# Nanobody substitutions against a bacterial DUF6572 domain-containing protein

Target, a bacterial DUF6572 domain-containing protein: MSLDNTRIIDAVGIEAATGCTVLTITDHWDWEDEHTHLLALQEKLNSYFEFVESGQLAETRPGVSKGRVRINVVSRFPMPSVGRDLISKASDVARQIDIEVTTEHYAGSAPLQ

Starting nanobody, numbered sequentially along the chain: QVQLQESGGGLVQAGGSLRLSCAASGSISSFNAIDWDRQAPGKQRELVATIASDGSTDYADSVKGRFTISRDNAKNTVYLQMNSLKPEDTAVYYCNAYLLTPGARFLRYWGQGTQVTVSS

The two are predicted to dock like this:
Amino acid sequence: MSLDNTRIIDAVGIEAATGCTVLTITDHWDWEDEHTHLLALQEKLNSYFEFVESGQLAETRPGVSKGRVRINVVSRFPMPSVGRDLISKASDVARQIDIEVTTEHYAGSAPLQ
Amino acid sequence: QVQLQESGGGLVQAGGSLRLSCAASGSISSFNAIDWDRQAPGKQRELVATIASDGSTDYADSVKGRFTISRDNAKNTVYLQMNSLKPEDTAVYYCNAYLLTPGARFLRYWGQGTQVTVSS
Repeated sequence: MSLDNTRIIDAVGIEAATGCTVLTITDHWDWEDEHTHLLALQEKLNSYFEFVESGQLAETRPGVSKGRVRINVVSRFPMPSVGRDLISKASDVARQIDIEVTTEHYAGSAPLQ
Repeated sequence: QVQLQESGGGLVQAGGSLRLSCAASGSISSFNAIDWDRQAPGKQRELVATIASDGSTDYADSVKGRFTISRDNAKNTVYLQMNSLKPEDTAVYYCNAYLLTPGARFLRYWGQGTQVTVSS
């Protein structure tokens, strides 16, 4: 459930092209209250780091023990520079524990291709 | 628990200089990064400058060449030297500190801000 509950893993999946385990953070909040938004993202990222480092991910998906793990933050609204900076600093930290952090913006329905 | 306190803001004429200080209640040498951001009325908060634990720095394009971030580990203080100030630099300036704690917990600390007002 987005940033309303920072202790929940919003989605877990496998990226078919890479075999990477992807943990998705959904971020539906606008940026009118930047301080609260940054705090919620920080807490959510820490919950995801703990989910991976505690072994809970491995229990949920046996056989994922040494695969790559990526946390993908999917934002409804464009992330401002302070938000991108928070993610960049969190990404630097995550690489020290072999986790990749990425972002993408999803504003609505994608056109058919 | 780390607390950050900004100071050094005030009213200054365009073309002038100010030095902002960010004093920390704990050792700043343990932080992975410390930065300054700013927010003008009705605008989004924007990153101004950052200094990493290895001493490397980076700046927003709008302030590059005019602003310098530095730190004094002995005084647990980070500075923002602001030269050639413009009315567009008018904002509340905040310092932030980032830390990875044992157990893979990422933390951000921030201060309450200091007002900088640049008159034309």

Every structure and every effect on binding described here is a computed prediction, and none is a measurement.

## CDR1 and the first half of CDR3

The first mutant, Y98D in CDR3, is expected to be a weaker binder than the starting sequence. It trades a large aromatic side chain for a short acidic one. Neither nanobody can be placed on the target with confidence, so there are no contacts to explain the difference. The starting sequence remains the parent sequence, the best design so far on which each new mutant is built.

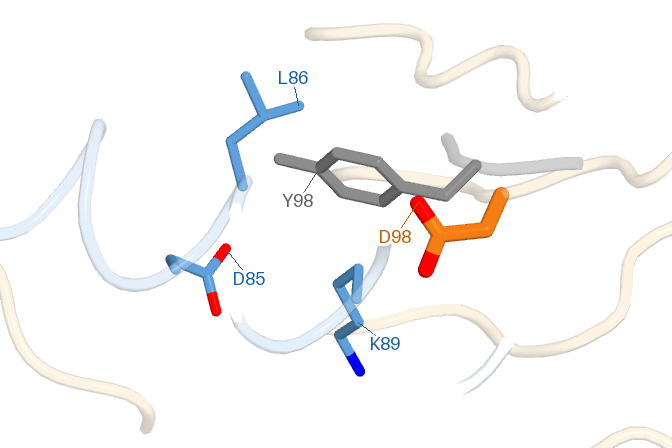
Y98D beside target D85, L86 and K89, with the old side chain in gray, the new one in orange and target residues in blue. Only one of the repeated predictions is pictured each time, with dashes for its possible hydrogen bonds; the text goes by what most predictions agree on, which may be fewer bonds.

D35E/L100I is predicted to be deleterious. It lengthens an acidic side chain in CDR1 by one carbon and moves the branch point of a hydrophobic one in CDR3 closer to the backbone. The placement is still uncertain, and the effects of the two substitutions cannot be separated. Neither is kept.

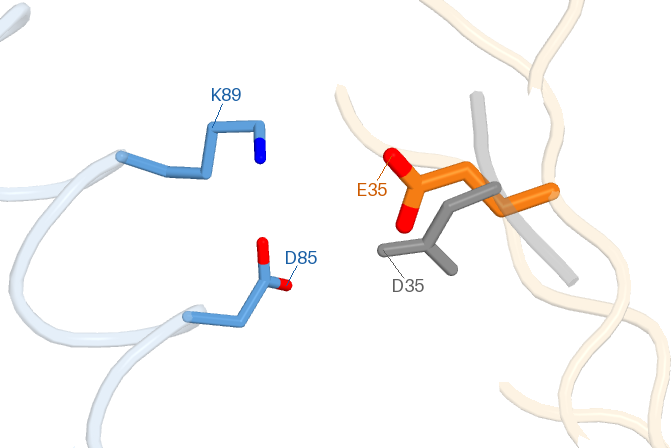
D35E with target D85 and K89.

With T101D in CDR3, the modelled interface improves. The nanobody now has a defined position on the target, yet D101 makes no consistent contact with it, so direct interactions do not explain the gain. The aspartate may act indirectly, perhaps by favoring a loop shape that presents its neighbors well. This mutant becomes the parent sequence.

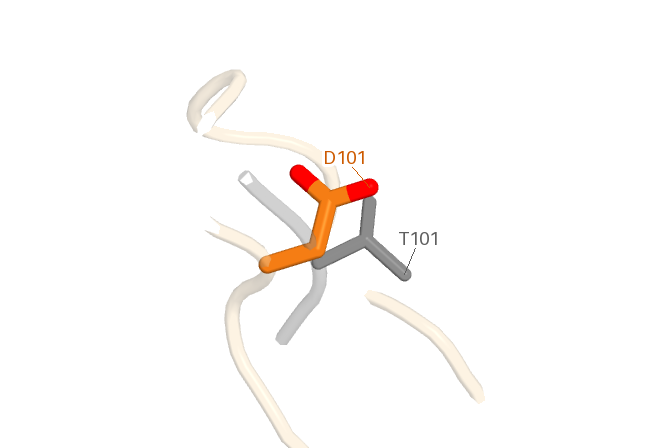
T101D, with no target residue near enough to be drawn.

## CDR1 and CDR3 against the target's helices

D35N is expected to hurt badly. In the parent sequence, binder D35 forms a salt bridge with target K89 while lying close to the like charge of target D85. Asparagine keeps the shape but drops the charge, giving up both the attraction and the repulsion, and the mutant has no reliable placement. In this background the salt bridge may be worth more than the repulsion costs.

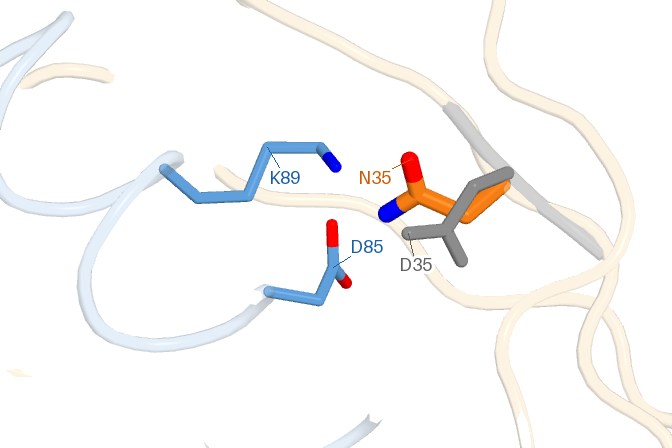
D35N overlaid on the parent's pose, with target D85 and K89.

The modelled interface deteriorates sharply with F106Y. Binder F106, in CDR3, nestles among target Q42, F49, L86, K89, A90 and V93, and makes backbone hydrogen bonds with target Q42 and N46. Tyrosine adds only a hydroxyl, but the complex becomes uncertain. A likely reason is that this largely hydrophobic pocket has little room for the extra polar group or no partner for it.

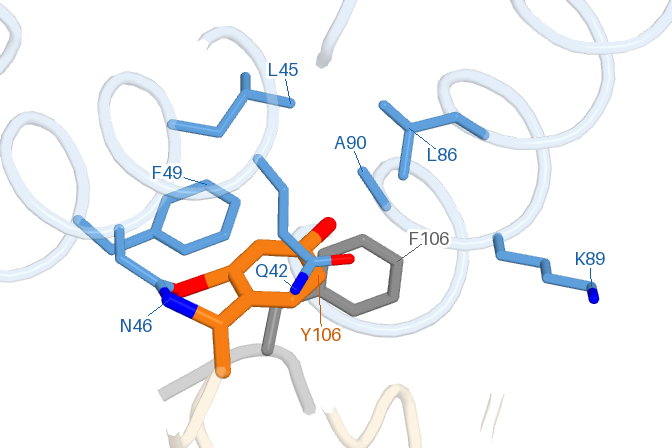
F106Y among target residues including Q42, N46, F49, L86 and A90.

N32L/L107Y is expected to be a much weaker binder. In the parent, N32 of CDR1 rests against target V93, and L107 of CDR3 only grazes target Q42. Leucine might seem a natural neighbor for valine, but the mutant no longer settles into a defined position. Either the lost amide or the added ring could be responsible.

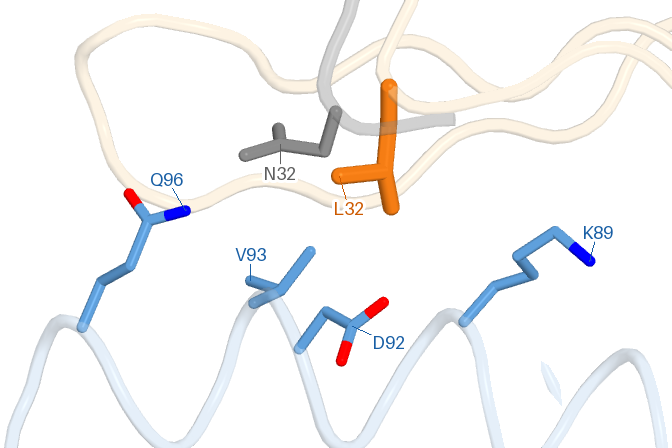
N32L with target K89, D92, V93 and Q96.

Y98K is predicted to be strongly deleterious. Binder Y98 hydrogen-bonds to target D85 and lies against target K89. A lysine could in principle pair with that aspartate, but no dependable complex emerges. Plausibly the flat ring is missed, and a positive charge is unwelcome next to the target's own lysine.

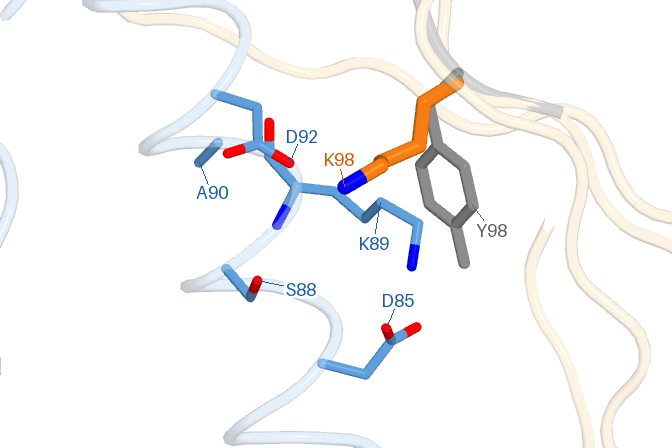
Y98K overlaid on the parent's pose, near target D85, K89 and D92.

A104F, in CDR3, is expected to hurt considerably. The parent's alanine makes glancing contact with target N46, F49, E53 and I97, which could suggest a space waiting to be filled. With phenylalanine, however, the placement becomes unclear. The gap is probably too tight for a rigid ring.

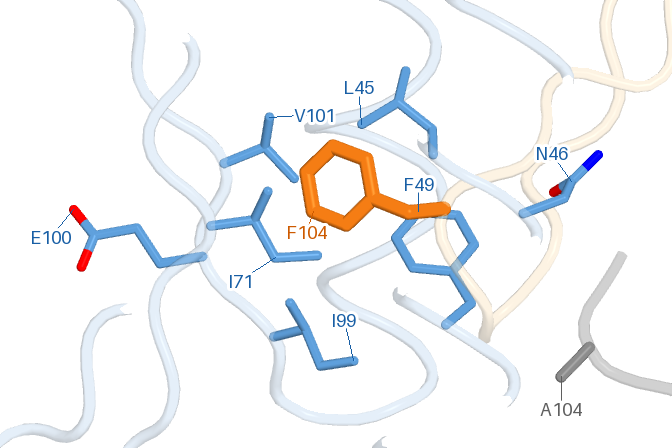
A104F overlaid on the parent's pose, with target residues including L45, N46 and F49.

With D35Y, the modelled interface deteriorates greatly. Tyrosine relieves the like-charge pairing with target D85, but it cannot keep the salt bridge to target K89 and is far bulkier than aspartate. The mutant cannot be positioned reliably, so lost charge and crowding both remain possible causes.

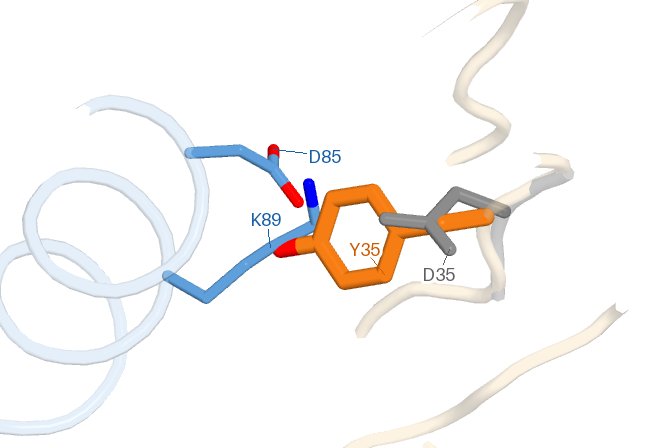
D35Y overlaid on the parent's pose, beside target D85 and K89.

The F106S mutant is expected to be a far weaker binder. Serine could still offer the backbone hydrogen bonds to target Q42 and N46, but it is too small to replace the ring against target F49, L86, A90 and V93. No clear binding mode remains, which suggests that filling this pocket helps hold the loop in place.

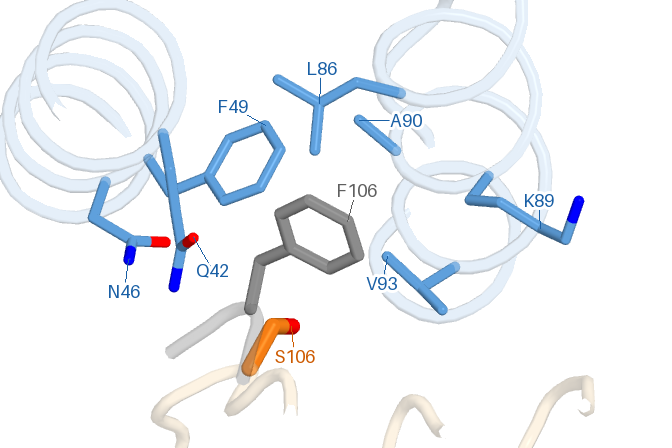
F106S overlaid on the parent's pose, among target Q42, N46, F49, L86, K89, A90 and V93.

D35E/A104T is predicted to be highly deleterious. Glutamate preserves the charge that pairs with target K89 but carries it farther out, while threonine adds a branched, polar side chain where alanine brushes target N46, F49, E53 and I97. Modest as both substitutions are, the complex loses its definition, and neither can be singled out.

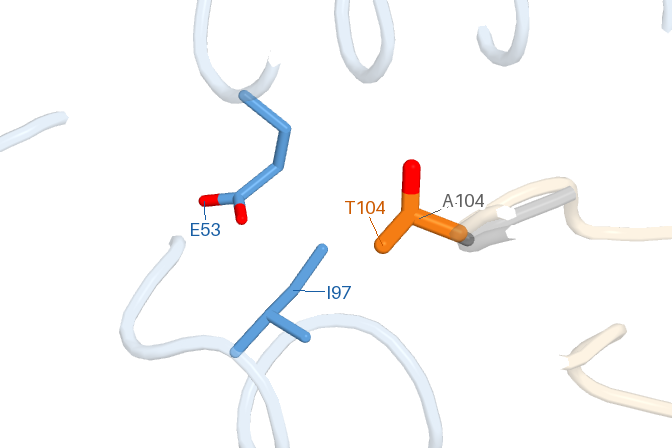
A104T with target E53 and I97.

R105G/F106W is expected to hurt severely. Binder R105 has only marginal contact with target N46, whereas F106 fills the pocket between the helices. The mutant gives no trustworthy arrangement to inspect. Tryptophan may be too large for the pocket, glycine may loosen the loop, or both. The parent sequence still carries T101D alone.

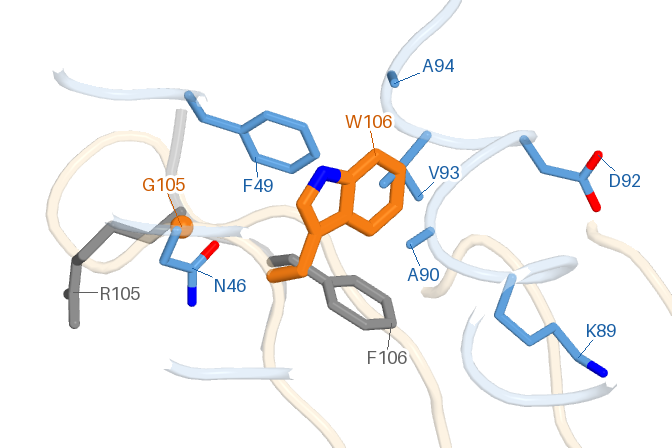
R105G/F106W overlaid on the parent's pose, with target residues including N46, F49, K89 and V93.

## The end of CDR3 and the surface around target Q42, K89 and V93

D35N/R108Y is expected to be a stronger binder, and both substitutions enter the parent sequence. Binder R108 only skims target Q42 and L86. The tyrosine that replaces it lies against target L86 and K89, hydrogen-bonds to target D85 and makes a backbone hydrogen bond with target Q42. Binder N35 gives up the salt bridge and keeps only a faint contact with K89.

Other contacts shift too. Binder Y98 gains a hydrogen bond to target D92 and contact with V93, while framework D37 comes near the like charge of target D85. Binder A33 leaves target K89, and binder L47 leaves target S81 and D85. Since D35N alone is strongly deleterious in the predictions for the same parent, R108Y appears to compensate for it. Whether N35 adds anything beside Y108 is untested.

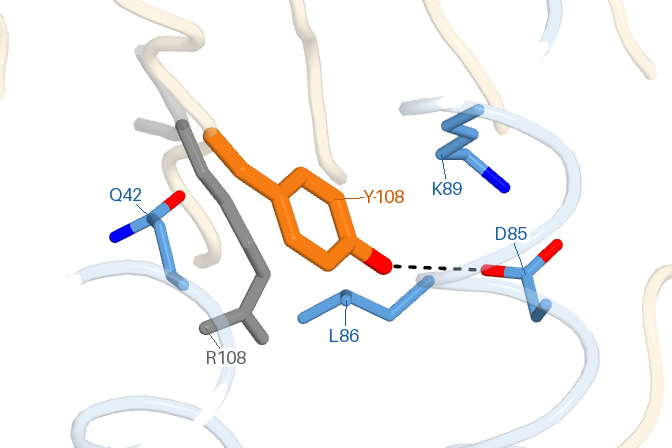
R108Y with target Q42, D85, L86 and K89.

With L107D, the modelled interface deteriorates steeply. Leucine and aspartate both make only slight contact with target Q42, so the contacts do not account for the result. The leucine may support the conformation of CDR3 in a way that a short, charged side chain cannot.

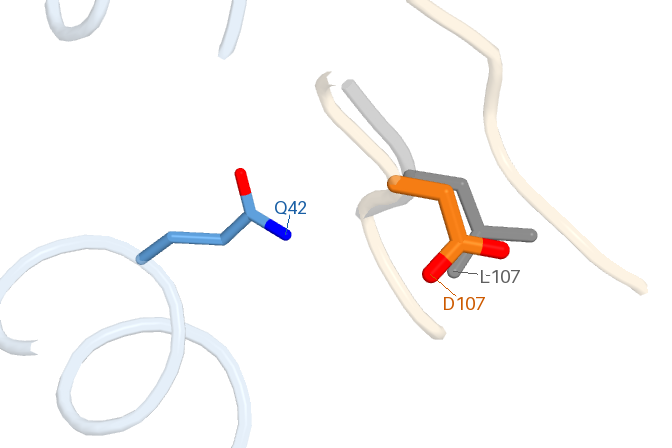
L107D beside target Q42.

Y98R is predicted to be very deleterious. In the current parent, binder Y98 lies across target K89, D92 and V93 and hydrogen-bonds to D92. Arginine could pair with that acid, but the nanobody's position becomes uncertain. As with lysine, a flexible cation seems a poor stand-in for the ring beside target K89.

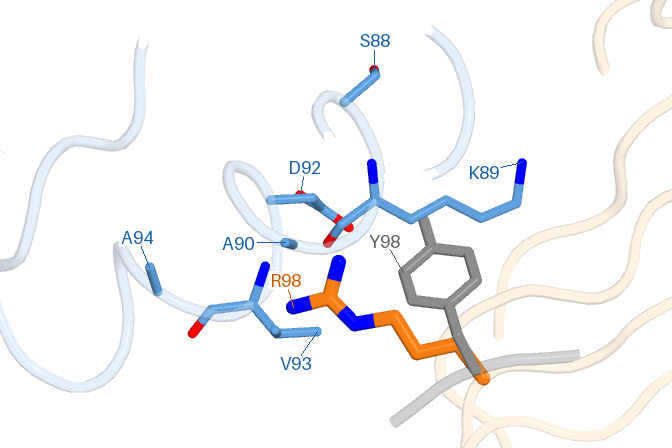
Y98R overlaid on the parent's pose, near target K89, D92 and V93.

N32E/A104M is expected to be a weaker binder. Glutamate at binder position 32 keeps the hydrogen bond to target Q96 but loses asparagine's contact with target V93. Methionine at 104 leans on target I97 just as alanine does, finding no new partner for its extra length. The lost V93 contact may contribute, although neither substitution is tested alone.

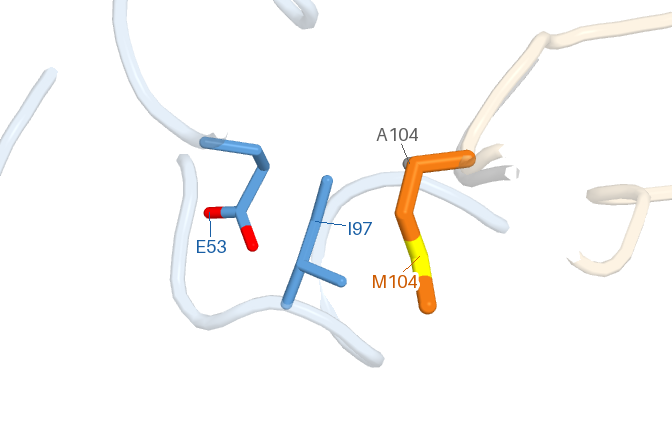
A104M with target E53 and I97.

Y98N is expected to hurt a great deal. Asparagine can form hydrogen bonds, but it lacks the reach and broad face that tyrosine presents to target K89, D92 and V93, and the complex is left poorly defined. Acidic, basic and neutral polar replacements have all fared worse than tyrosine, which points to the loss of the ring and its hydroxyl more than to any one charge.

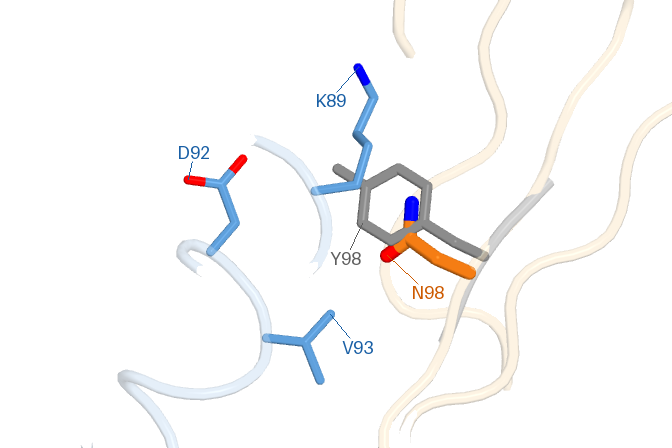
Y98N with target K89, D92 and V93.

Y108T is predicted to be strongly beneficial and is carried into the parent sequence. Threonine gives up the tyrosine's hydrogen bond to target D85 and its contact with L86 and K89, and forms a hydrogen bond to target Q42 in place of the earlier backbone one. Elsewhere, hydrogen bonds appear between binder Q44 and target S81 and between binder N96 and target K89. Binder F106 regains its backbone hydrogen bond with target Q42, while binder W110 loses contact with target L39.

The smaller side chain may let the whole nanobody seat better. A residue can touch less of the target and still improve the modelled interface through what it allows other positions to do.

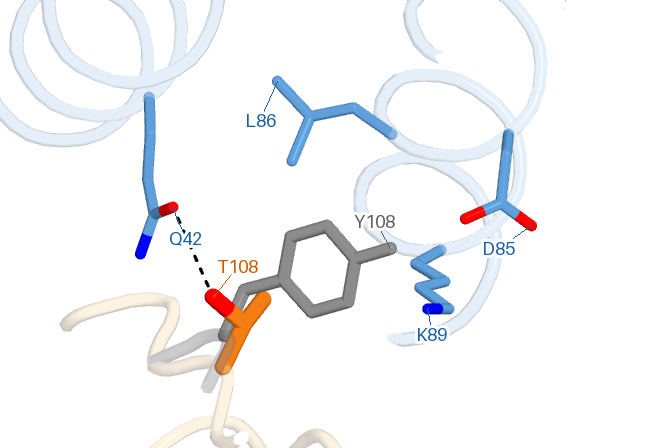
Y108T with target Q42, D85, L86 and K89.

The N35Y mutant is expected to be a much weaker binder and is not kept. Tyrosine presses against target K89, which asparagine hardly reaches, and binder D37 no longer sits close to target D85. Both changes look favorable, but the hydrogen bond from binder N96 to target K89 disappears. The ring may crowd the lysine away from that partner, which would fit the poor showing of tyrosine at this position in the earlier parent.

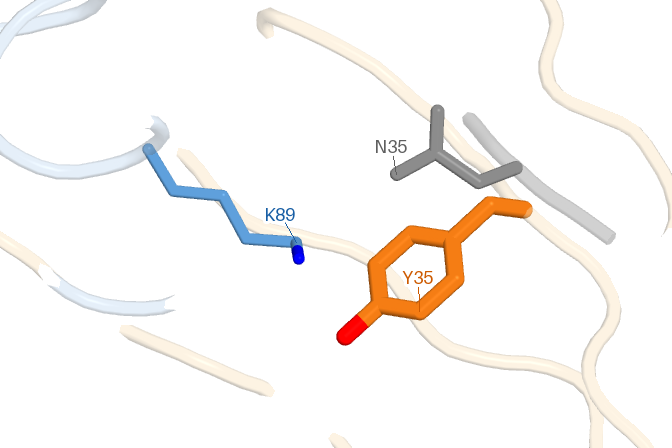
N35Y beside target K89.

## The interface as a whole

The best design overall carries D35N/T101D/R108T relative to the start. It is expected to be a far stronger binder than the starting nanobody, and its interface is modelled with confidence.

Final sequence: QVQLQESGGGLVQAGGSLRLSCAASGSISSFNAINWDRQAPGKQRELVATIASDGSTDYADSVKGRFTISRDNAKNTVYLQMNSLKPEDTAVYYCNAYLLDPGARFLTYWGQGTQVTVSS

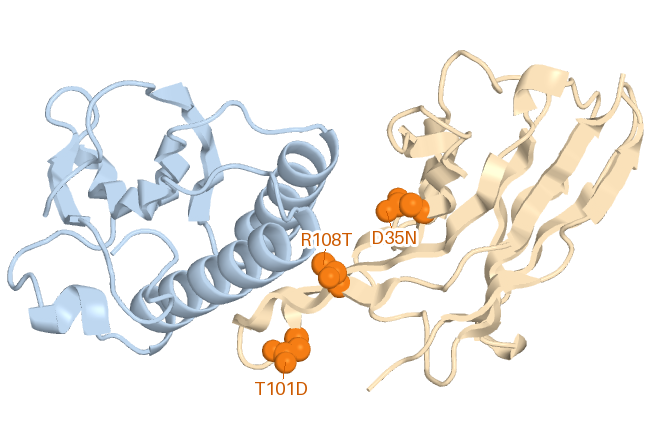
The final complex, with the target in pale blue, the binder in pale orange and the side chains that differ from the start as orange spheres.

The predictions favor a binder that sets two aromatic CDR3 side chains against the target's helices. Position 106 is best as phenylalanine, filling the pocket lined by target F49, L86, A90 and V93, with backbone hydrogen bonds to target Q42 and N46. Position 98 is best as tyrosine, covering target K89 and V93 and hydrogen-bonding to D92. Binder L100 extends the hydrophobic contact over target V93, Q96 and I97, and a small alanine at 104 fits against target E53.

Around this core, the predictions favor neutral polar side chains. Binder T108 hydrogen-bonds to target Q42, binder N32 to target Q96, binder N96 to target K89 and binder Q44 to target S81. Aspartate at 101 and leucine at 107 are also preferred, though direct contacts explain neither. Position 35 suits a compact residue and depends on its surroundings: aspartate is preferred alongside R108, while asparagine is accepted with tyrosine or threonine at 108.

The substitutions to avoid, according to the predictions, are tyrosine or serine at 106, charged or short polar residues at 98, tyrosine at 35, phenylalanine at 104 and aspartate at 107. Tryptophan at 106, glutamate at 35, methionine or threonine at 104 and the replacements at 32 also appear in poorer mutants, but only together with another substitution, so the evidence against them is weaker.